Mutating an antibody against a bacterial RelE-family toxin

The target, the toxin of a bacterial toxin-antitoxin system: MEKVFIAEYTPEALEQFNDLDIKNQDKILAAIKTFEIIGTKYKNINQLDYGLYEIKPKGVRAYFKYDENRKKIIIIGFIILKQTQKAPKRYMKQAIKNIENYKRSLKDD

The starting antibody Fv, heavy and light variable domains: VH: EVQLEQSGAELMKPGASVKISCKATGYNIKFSTVEWIKQRPGHSLEWIGEIFSLAGYSYYNEKVKGKVTFTADASSNTAYMQLSSLTSEDSAVYYCARGVIPLLYWGQGTTLTVSS VL: DIELTQSPATLSVTPGDSVSLSCRASQSVYYGPHWYQQKSHESPRLLIKYTSELASGIPSRFSGSGSGTDFTLSINSVETEDFGVYFCQQFYGFLVTFGGGTKLDIK

This is the structural model for those sequences.
């Protein structure tokens, strides 16, 4: 069975993931892996401003964009424990910055 | 604390099947992938594939397609790898690992010997 | 298509020597590779994560460096406990790829 999406992680997102306790690592990894496998049939996704999306299992969030240049790739830019019901704008800005920096590093190679 | 405990060494004859277990403690096995790795004596580590049981997902390296089947049992928190139609090429140590980046948590390995 | 090439295959040294082990990727590596040490009859142990970050409990004589496709594990002043096999490893999407390994032997 082929995956619908392939997740790539910015350095910041990987650090944030590794800083989570095991329970929250399990939650967000399960959500991201499920989204990779079933694609848009996975329903715990919010569309946000500026082409940003939020994967939202209970208690933890991952922020990503689809890579416009590489089909199937999603780029996870920020992972955080849920602070409020709505995504704080500072997290969204940081996710976008992390993803844009990541995309630039790929072009330099 | 995260631990992966594998079943003991197996001595098998060609043509048989074997099932290697990987019991997890300290986390719930269905919420992450279990990675399976083969190492023949004097050879490098060879990724066999992974199972993500929550989504009914398994991936097998093309080199082992048709040879290997992954299953998992949520009630015992245990993953399984079955190898079929055994040959001497299957003699190796087999590892399970928790599918996080990096691969920090490994099982102790299960030695499989296939001889006539 | 996705390969990690380690060299040399075997490196013989005397304790106290400083060494460098090479890992070359067939494609650019952005965040990685990771390095593992495997001693006889043991499972691999994580040494270096994300190219250059020491794993918990790993002595500072180990270091990692590199970018693009060329990466290096360095051991400053090899100790007798360091003999074994060293693997680099990378994730390419969902694929897990290991290098062929470098065996570090006593001379």
């Amino acid at each position: 069975m082929e995956k619908v999406f392939i997740a790539e992680y910015t350095p910041e997102a990987l650090e944030q993931f590794n800083d989570l306790d095991i329970k929250n690592q399990d939650k967000i990894l399960a959500a991201i892996k499920t989204f990779e496998i079933i694609g848009t049939k996975y329903k715990n996704i919010n569309q946000l401003d500026y082409g940003l999306y939020e994967i939202k299992p209970k208690g933890v969030r991952a922020y990503f964009k689809y890579d416009e240049n590489r089909k199937k790739i999603i780029i996870i830019g920020f992972i955080i424990l849920k602070q409020t019901q709505k995504a704080p704008k500072r997290y969204m800005k940081q996710a976008i910055k992390n993803i844009e920096n990541y995309k630039r590093s790929l072009k330099d190679d | 604390e995260v631990q992966l405990e594998q079943s003991g060494a197996e001595l098998m004859k060609p043509g048989a099947s074997v099932k290697i277990s990987c019991k997890a403690t300290g986390y719930n096995i269905k919420f992450s992938t279990v990675e399976w790795i083969k190492q023949r004596p004097g050879h490098s580590l060879e990724w066999i594939g992974e199972i993500f049981s929550l989504a009914g997902y398994s991936y097998y390296n093309e080199k082992v397609k048709g040879k290997v089947t992954f299953t998992a049992d949520a009630s015992s928190n245990t993953a399984y790898m079955q190898l079929s139609s055994l040959t001497s090429e299957d003699s190796a140590v087999y590892y399970c690992a928790r599918g996080v980046i990096p691969l920090l948590y490994w099982g102790q390995g299960t030695t499989l010997t296939v001889s006539s | 298509d996705i390969e990690l090439t380690q060299s040399p295959a075997t490196l013989s040294v005397t304790p106290g020597d400083s060494v460098s082990l090479s890992c070359r990727a067939s494609q650019s590596v952005y965040y990685g590779p990771h390095w593992y040490q495997q001693k006889s009859h043991e499972s691999p142990r994580l040494l270096i994560k994300y190219t250059s970050e020491l794993a918990s409990g790993i002595p500072s004589r180990f270091s990692g460096s590199g970018s693009g496709t060329d990466f290096t594990l360095s051991i400053n002043s090899v100790e007798t406990e360091d003999f074994g096999v060293y693997f680099c490893q990378q994730f390419y999407g969902f694929l897990v790829t290991f290098g062929g390994g470098t065996k570090l032997d006593i001379k």

The site spanned a helical face of the target, including L14, F17, D26, L29, A30, K33 and I37, the strand from I6 to Y9, and residues near both termini. Antibody residues are labelled heavy or light, and numbering runs sequentially along each chain. All structures and effects came from comparing computed models, and none was measured. Each design was compared with the parent sequence, meaning the best one up to that point.

Design 1. Light F94S came back with predicted affinity up. The phenylalanine in CDR-L3 had packed against target K3 and I6, while serine kept only K3. Elsewhere, light Y31 gained contact with target Y102, so removing the ring may have let the light chain settle differently. This design became the parent sequence.

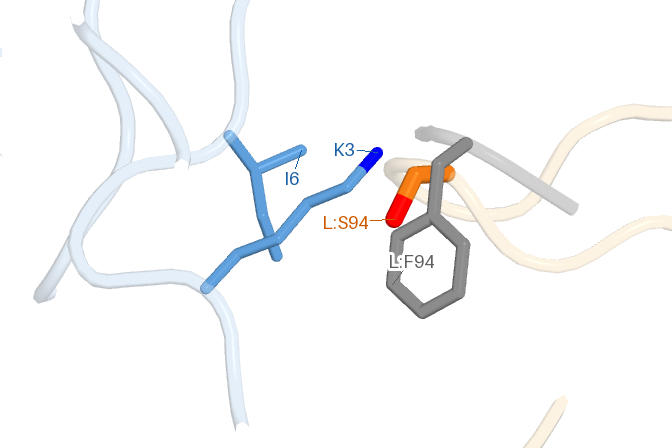
Light F94S beside target K3 and I6, with the old side chain gray, the new one orange and target residues blue. In every panel, a dashed line is a polar contact in that particular model; the text follows the consensus of the predictions, so the two can differ.

Design 2. The short version for heavy Y57F: worse predicted binding. This CDR-H2 tyrosine had rested against target K3 and I37, and with phenylalanine the complex could not be placed reliably. Only a hydroxyl was removed. It may suit the surroundings of a lysine, but the parent showed no hydrogen bond from it to the target, so the contacts left the loss unexplained.

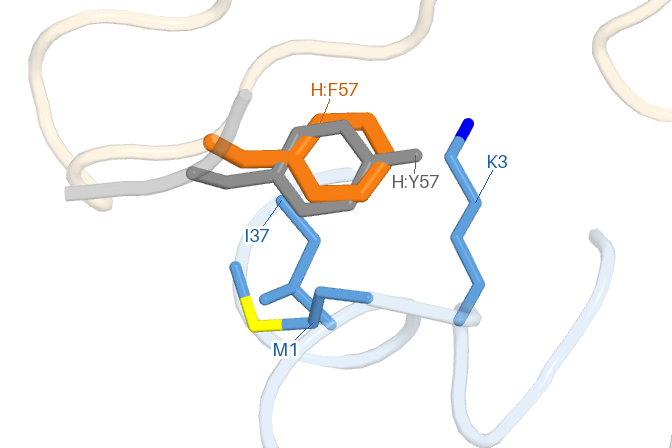
Heavy Y57F with target M1, K3 and I37.

Design 3. Heavy R98T and light G93F were evaluated together, and the result was predicted to be a far looser binder than the parent sequence. Heavy R98 in CDR-H3 had formed a salt bridge with target D26, which a short, neutral threonine cannot do. Light G93 had only grazed target I6, where a ring might not fit. No dependable pose emerged, and either mutation could have been responsible.

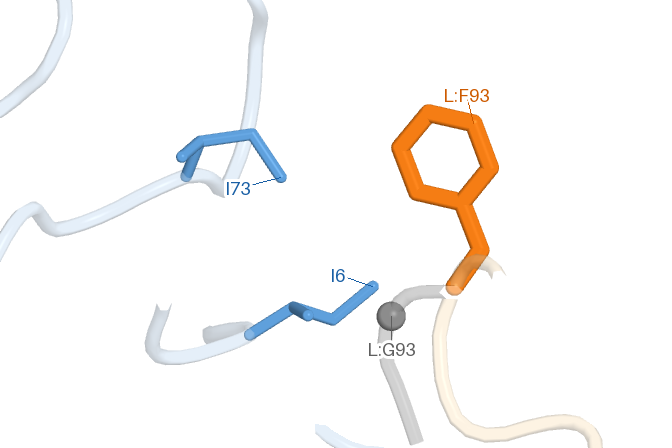
Light G93F laid onto the parent's pose, with target I6 and I73.

Design 4. For heavy L54F, modelled affinity went down. Leucine and phenylalanine both just brushed target A30 and T34, so the larger CDR-H2 side chain found no extra packing. Light Y30 gained contact with target Y102, and light Y50 a hydrogen bond to target N18. Those gains did not account for the decline, and the parent stayed.

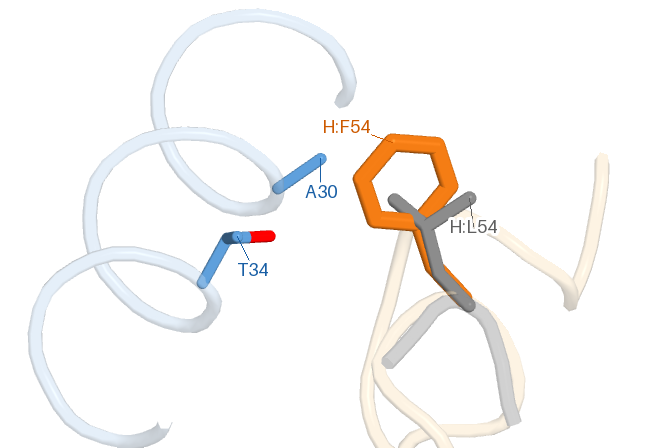
Heavy L54F with target A30 and T34.

Design 5. In brief, for heavy F52R, G99F and I101V with light Y30A: much worse predicted binding. Heavy F52 had covered target A30, K33 and I37, and arginine would bring a positive charge next to that lysine. Heavy I101 had packed against target Y9, F17 and L29, and light Y30 against target L106 and D109; both became smaller. Heavy G99, barely reaching target L29, became bulky. The pose was uncertain, and the four effects could not be separated.

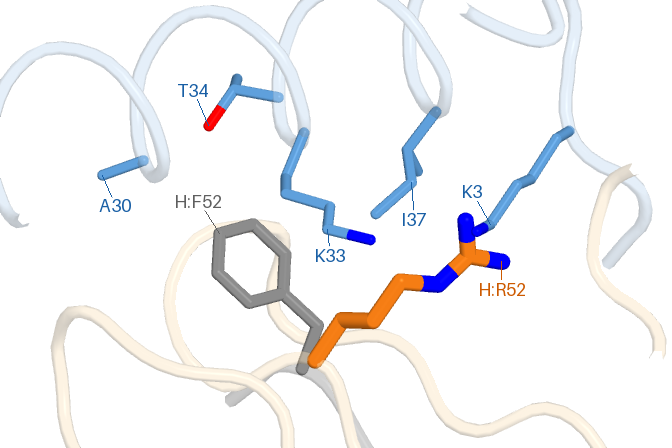
Heavy F52R laid onto the parent's pose, with target K3, A30, K33, T34 and I37.

Design 6. Next came heavy Y57M with light Y30L, Y31F and G93Q, giving a binder predicted to be far looser than the parent. Three interface tyrosines changed at once. Light Y30 had hydrogen-bonded to the backbone of target L106, light Y31 had lain against target P11 and Y102, and heavy Y57 against target K3 and I37. Losing their hydroxyls, or adding bulk at light 93 near target I6, might have mattered, but there was no trustworthy pose to check.

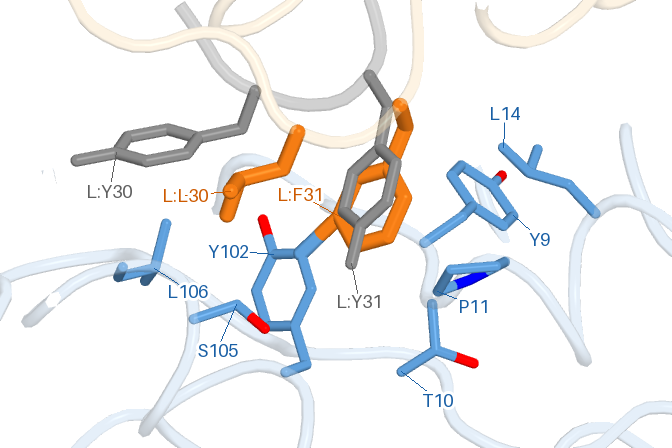
Light Y31F and Y30L with target Y9, T10, P11, L14, Y102, S105 and L106.

Design 7. Heavy F31Y plus heavy Y57T registered a drop in predicted affinity. The first added a hydroxyl to a CDR-H1 ring that had packed on target D26 and A30. The second left a short side chain where a ring had spanned target K3 and I37. Lost reach at heavy 57 was a plausible cause, though the binding mode was unresolved and neither mutation was isolated.

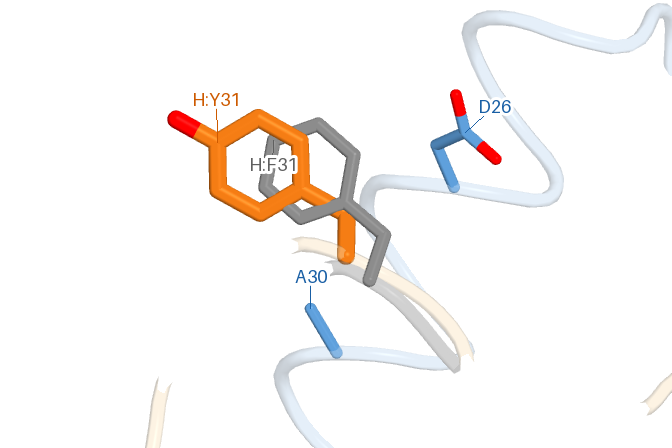
Heavy F31Y with target D26 and A30.

Design 8. The summary for heavy S58P and I101F with light S28A and Y50W: binding was expected to worsen. Phenylalanine might have crowded the space heavy I101 filled among target Y9, F17 and L29, as might tryptophan where light Y50 met target L14. Alanine could not keep the hydrogen bond from light S28 to target D109, and proline would constrain CDR-H2 near target M1. With no convincing pose, these remained possibilities.

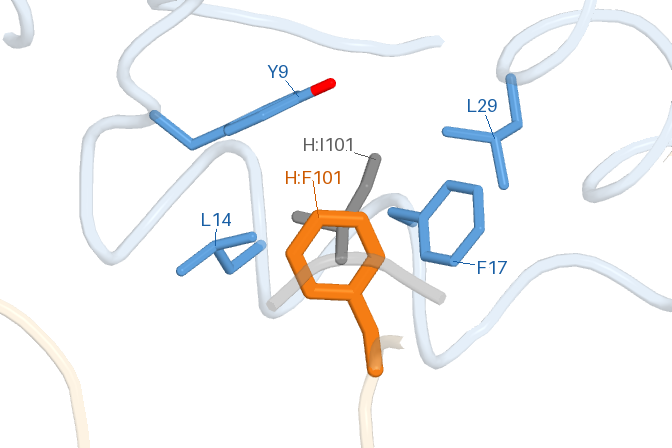
Heavy I101F with target Y9, L14, F17 and L29.

Design 9. Heavy F52L was evaluated alone, and the antibody was predicted to bind far more loosely than the parent sequence. Leucine is hydrophobic too, yet the complex no longer settled into a clear arrangement. The broad, flat phenylalanine ring probably covered target A30, K33 and I37 in a way that a shorter, branched side chain could not.

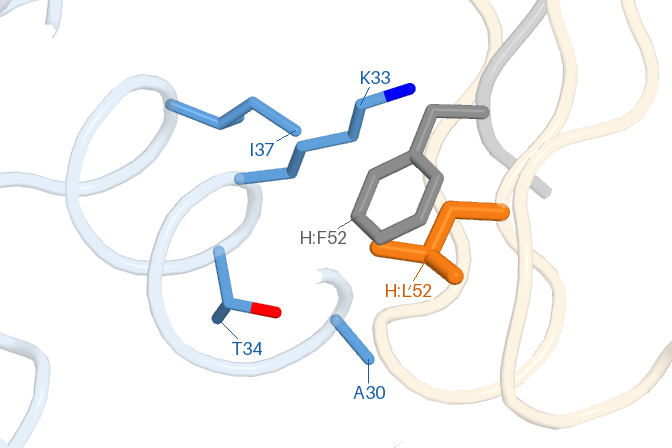
Heavy F52L with target A30, K33, T34 and I37.

Design 10. With heavy S32L and R98N, computed affinity fell sharply. Heavy S32 had made only glancing contact with target L29, and leucine may have been too large there. Asparagine at heavy 98 gave up the charge that paired with target D26. As in design 3, losing the arginine coincided with losing a reliable pose, though again a second mutation came with it.

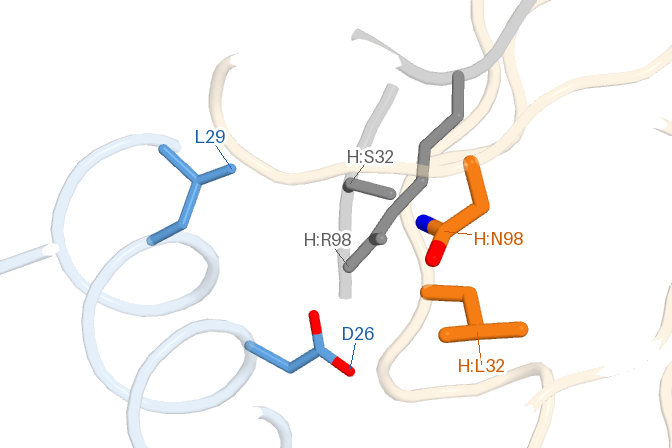
Heavy R98N and S32L with target D26 and L29.

Design 11. The short version for heavy F52E: much weaker predicted binding. Glutamate could in principle pair with target K33, but no credible complex formed. Together with the leucine result, this suggested that the patch wanted a ring across A30, I37 and the lysine's hydrocarbon stem more than it wanted an opposite charge.

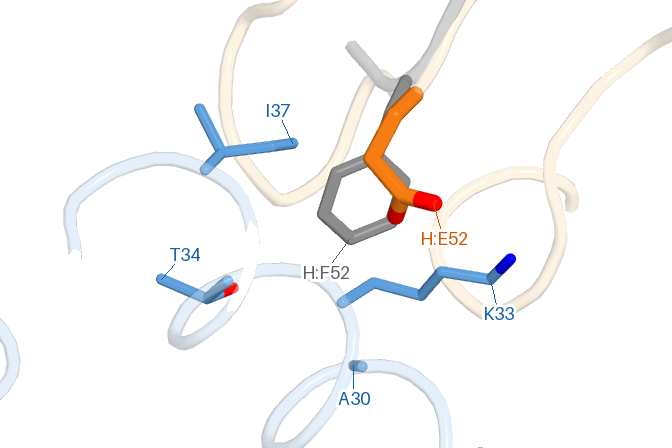
Heavy F52E laid onto the parent's pose, with target A30, K33, T34 and I37.

Design 12. The pair under evaluation was heavy F52Q and S58D, and it gave a far looser binder than the parent in the prediction. Glutamine traded the ring on target A30, K33 and I37 for a polar amide, while aspartate added charge at a position that scarcely met target M1. The pose was again doubtful. Ring loss fitted the other results at heavy 52, although the aspartate may have contributed.

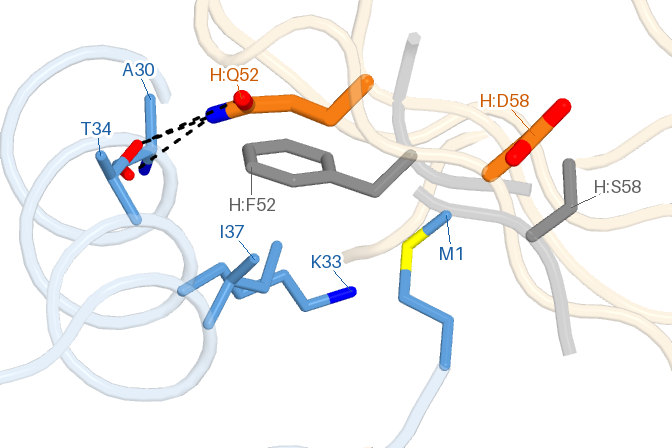
Heavy F52Q and S58D with target M1, A30, K33, T34 and I37.

Design 13. Heavy G99N and I101L with light Y30I and G32Y came back with predicted affinity sharply up. Heavy L101 kept the hydrophobic contacts with target Y9, F17 and L29, while heavy N99 made no lasting contact. Light I30 gave up the backbone hydrogen bond and target D109, packing instead on target Y102 and L106. Light Y32 reached target L14, where glycine had offered nothing.

Nearby, heavy E50 switched its salt bridge from target K3 to K33, and heavy Y57 also met K33. Heavy F31 lost target D26, and heavy V100 lost target F17. Better hydrophobic coverage by CDR-L1 may have helped, but no single mutation could be credited. All four entered the parent sequence.

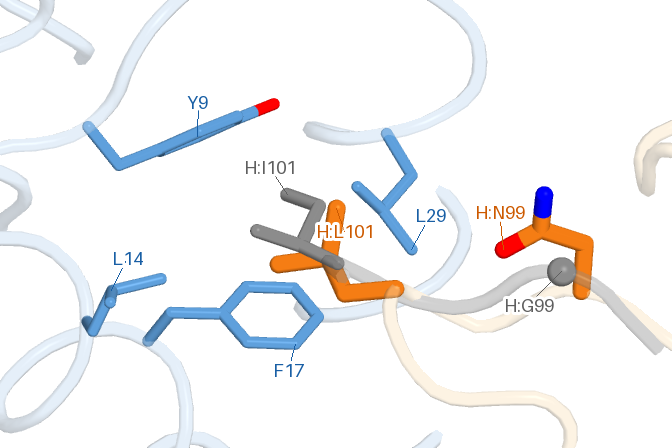
Heavy I101L and G99N with target Y9, L14, F17 and L29.

Design 14. In brief, for heavy Y57R: weaker binding was predicted. Tyrosine had by now been touching target M1, K3, K33 and I37, and arginine held only I37. Heavy Y59 picked up target K3 and I37, and heavy E50 regained its bridge to K3, evidently without compensating. Arginine's charge probably suited the two lysines poorly, although design 2 showed that even a neutral ring was not enough here.

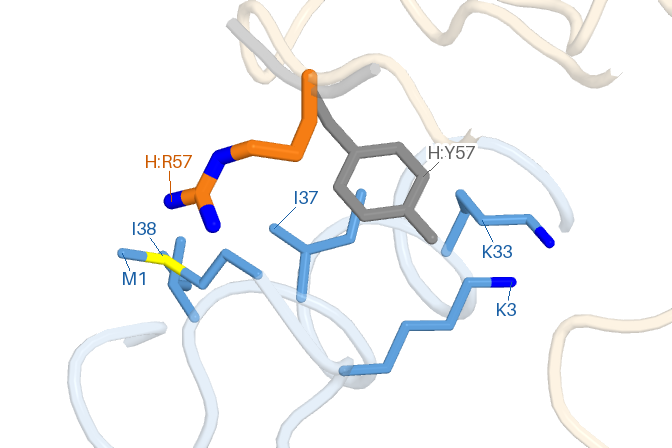
Heavy Y57R with target M1, K3, K33, I37 and I38.

Design 15. Light P33L was the mutation evaluated, and the result was predicted to be a tighter binder than the parent sequence. Neither residue made steady contact with the target. However, light Y31 gained a hydrogen bond to the backbone of target Y9 and packing against target P11 and Y102. Replacing proline may have let CDR-L1 present that tyrosine better. The mutation was carried forward.

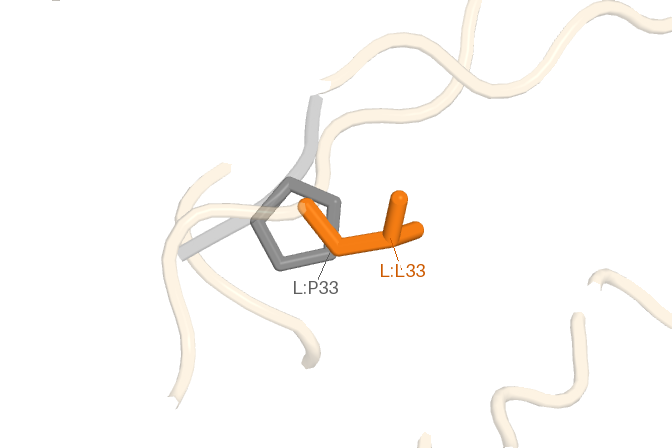
Light P33L, with no target residue close enough to draw.

Design 16. For heavy P102K with light Y92S, modelled affinity rose. The CDR-H3 proline had made no steady contact, whereas lysine hydrogen-bonded to the backbone of target A7 and lay along target Y9. Light Y92 had packed on target E8 and hydrogen-bonded to E8 and R70; serine only skimmed target I6. Heavy N28 and F31 gained backbone hydrogen bonds to target D26 and A30, respectively, and heavy E50 bridged to target K3. The smaller serine might have made room for the lysine, but neither was tested alone. Both were kept.

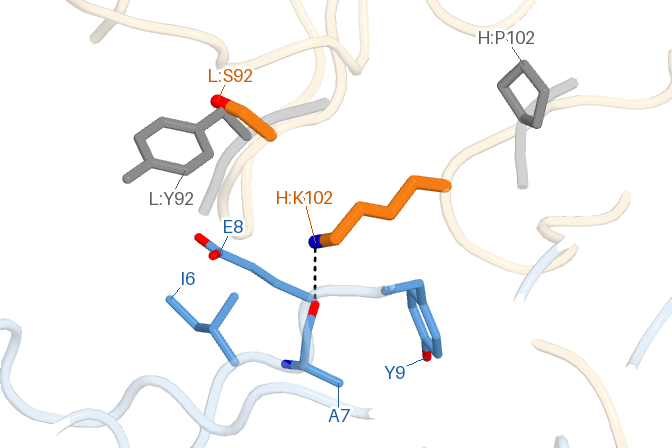
Heavy P102K and light Y92S with target I6, A7, E8 and Y9, the old binder laid onto the new pose.

Design 16 was the best overall, with a confidently modelled interface and far better predicted binding than the start. It carried heavy G99N, I101L and P102K, and light Y30I, G32Y, P33L, Y92S and F94S.

The final sequence: VH: EVQLEQSGAELMKPGASVKISCKATGYNIKFSTVEWIKQRPGHSLEWIGEIFSLAGYSYYNEKVKGKVTFTADASSNTAYMQLSSLTSEDSAVYYCARNVLKLLYWGQGTTLTVSS VL: DIELTQSPATLSVTPGDSVSLSCRASQSVIYYLHWYQQKSHESPRLLIKYTSELASGIPSRFSGSGSGTDFTLSINSVETEDFGVYFCQQFSGSLVTFGGGTKLDIK

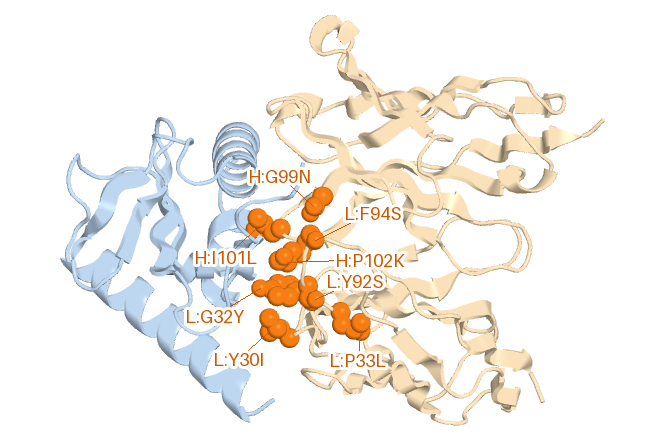
The final complex, with the target pale blue, the binder pale orange and side chains that differ from the start as orange spheres.

What did this target want? On its helical face, the predictions favored phenylalanine at heavy 52 across target A30, K33 and I37, with tyrosine at heavy 57 beside target K3 and I37. The best designs also retained heavy R98 opposite target D26 and heavy E50 near the target's lysines, though neither was probed alone.

Around target Y9, L14, F17 and L29, the models favored medium-sized aliphatic side chains, ending with heavy V100 and L101. CDR-L1 supplied isoleucine at light 30 against target Y102 and L106, and tyrosines at light 31 and 32. Both tyrosines hydrogen-bonded to the backbone of target Y9, while heavy K102 bonded to that of A7, making this strand a useful site for polar groups. Leucine was preferred to proline at light 33, and serine to phenylalanine at light 94.

The predictions argued against replacing heavy F52 or Y57, even conservatively, and against a ring at heavy 54. Less certainly, since those mutations came in combinations, they disfavored removing the charge at heavy 98 or adding bulk at light 93.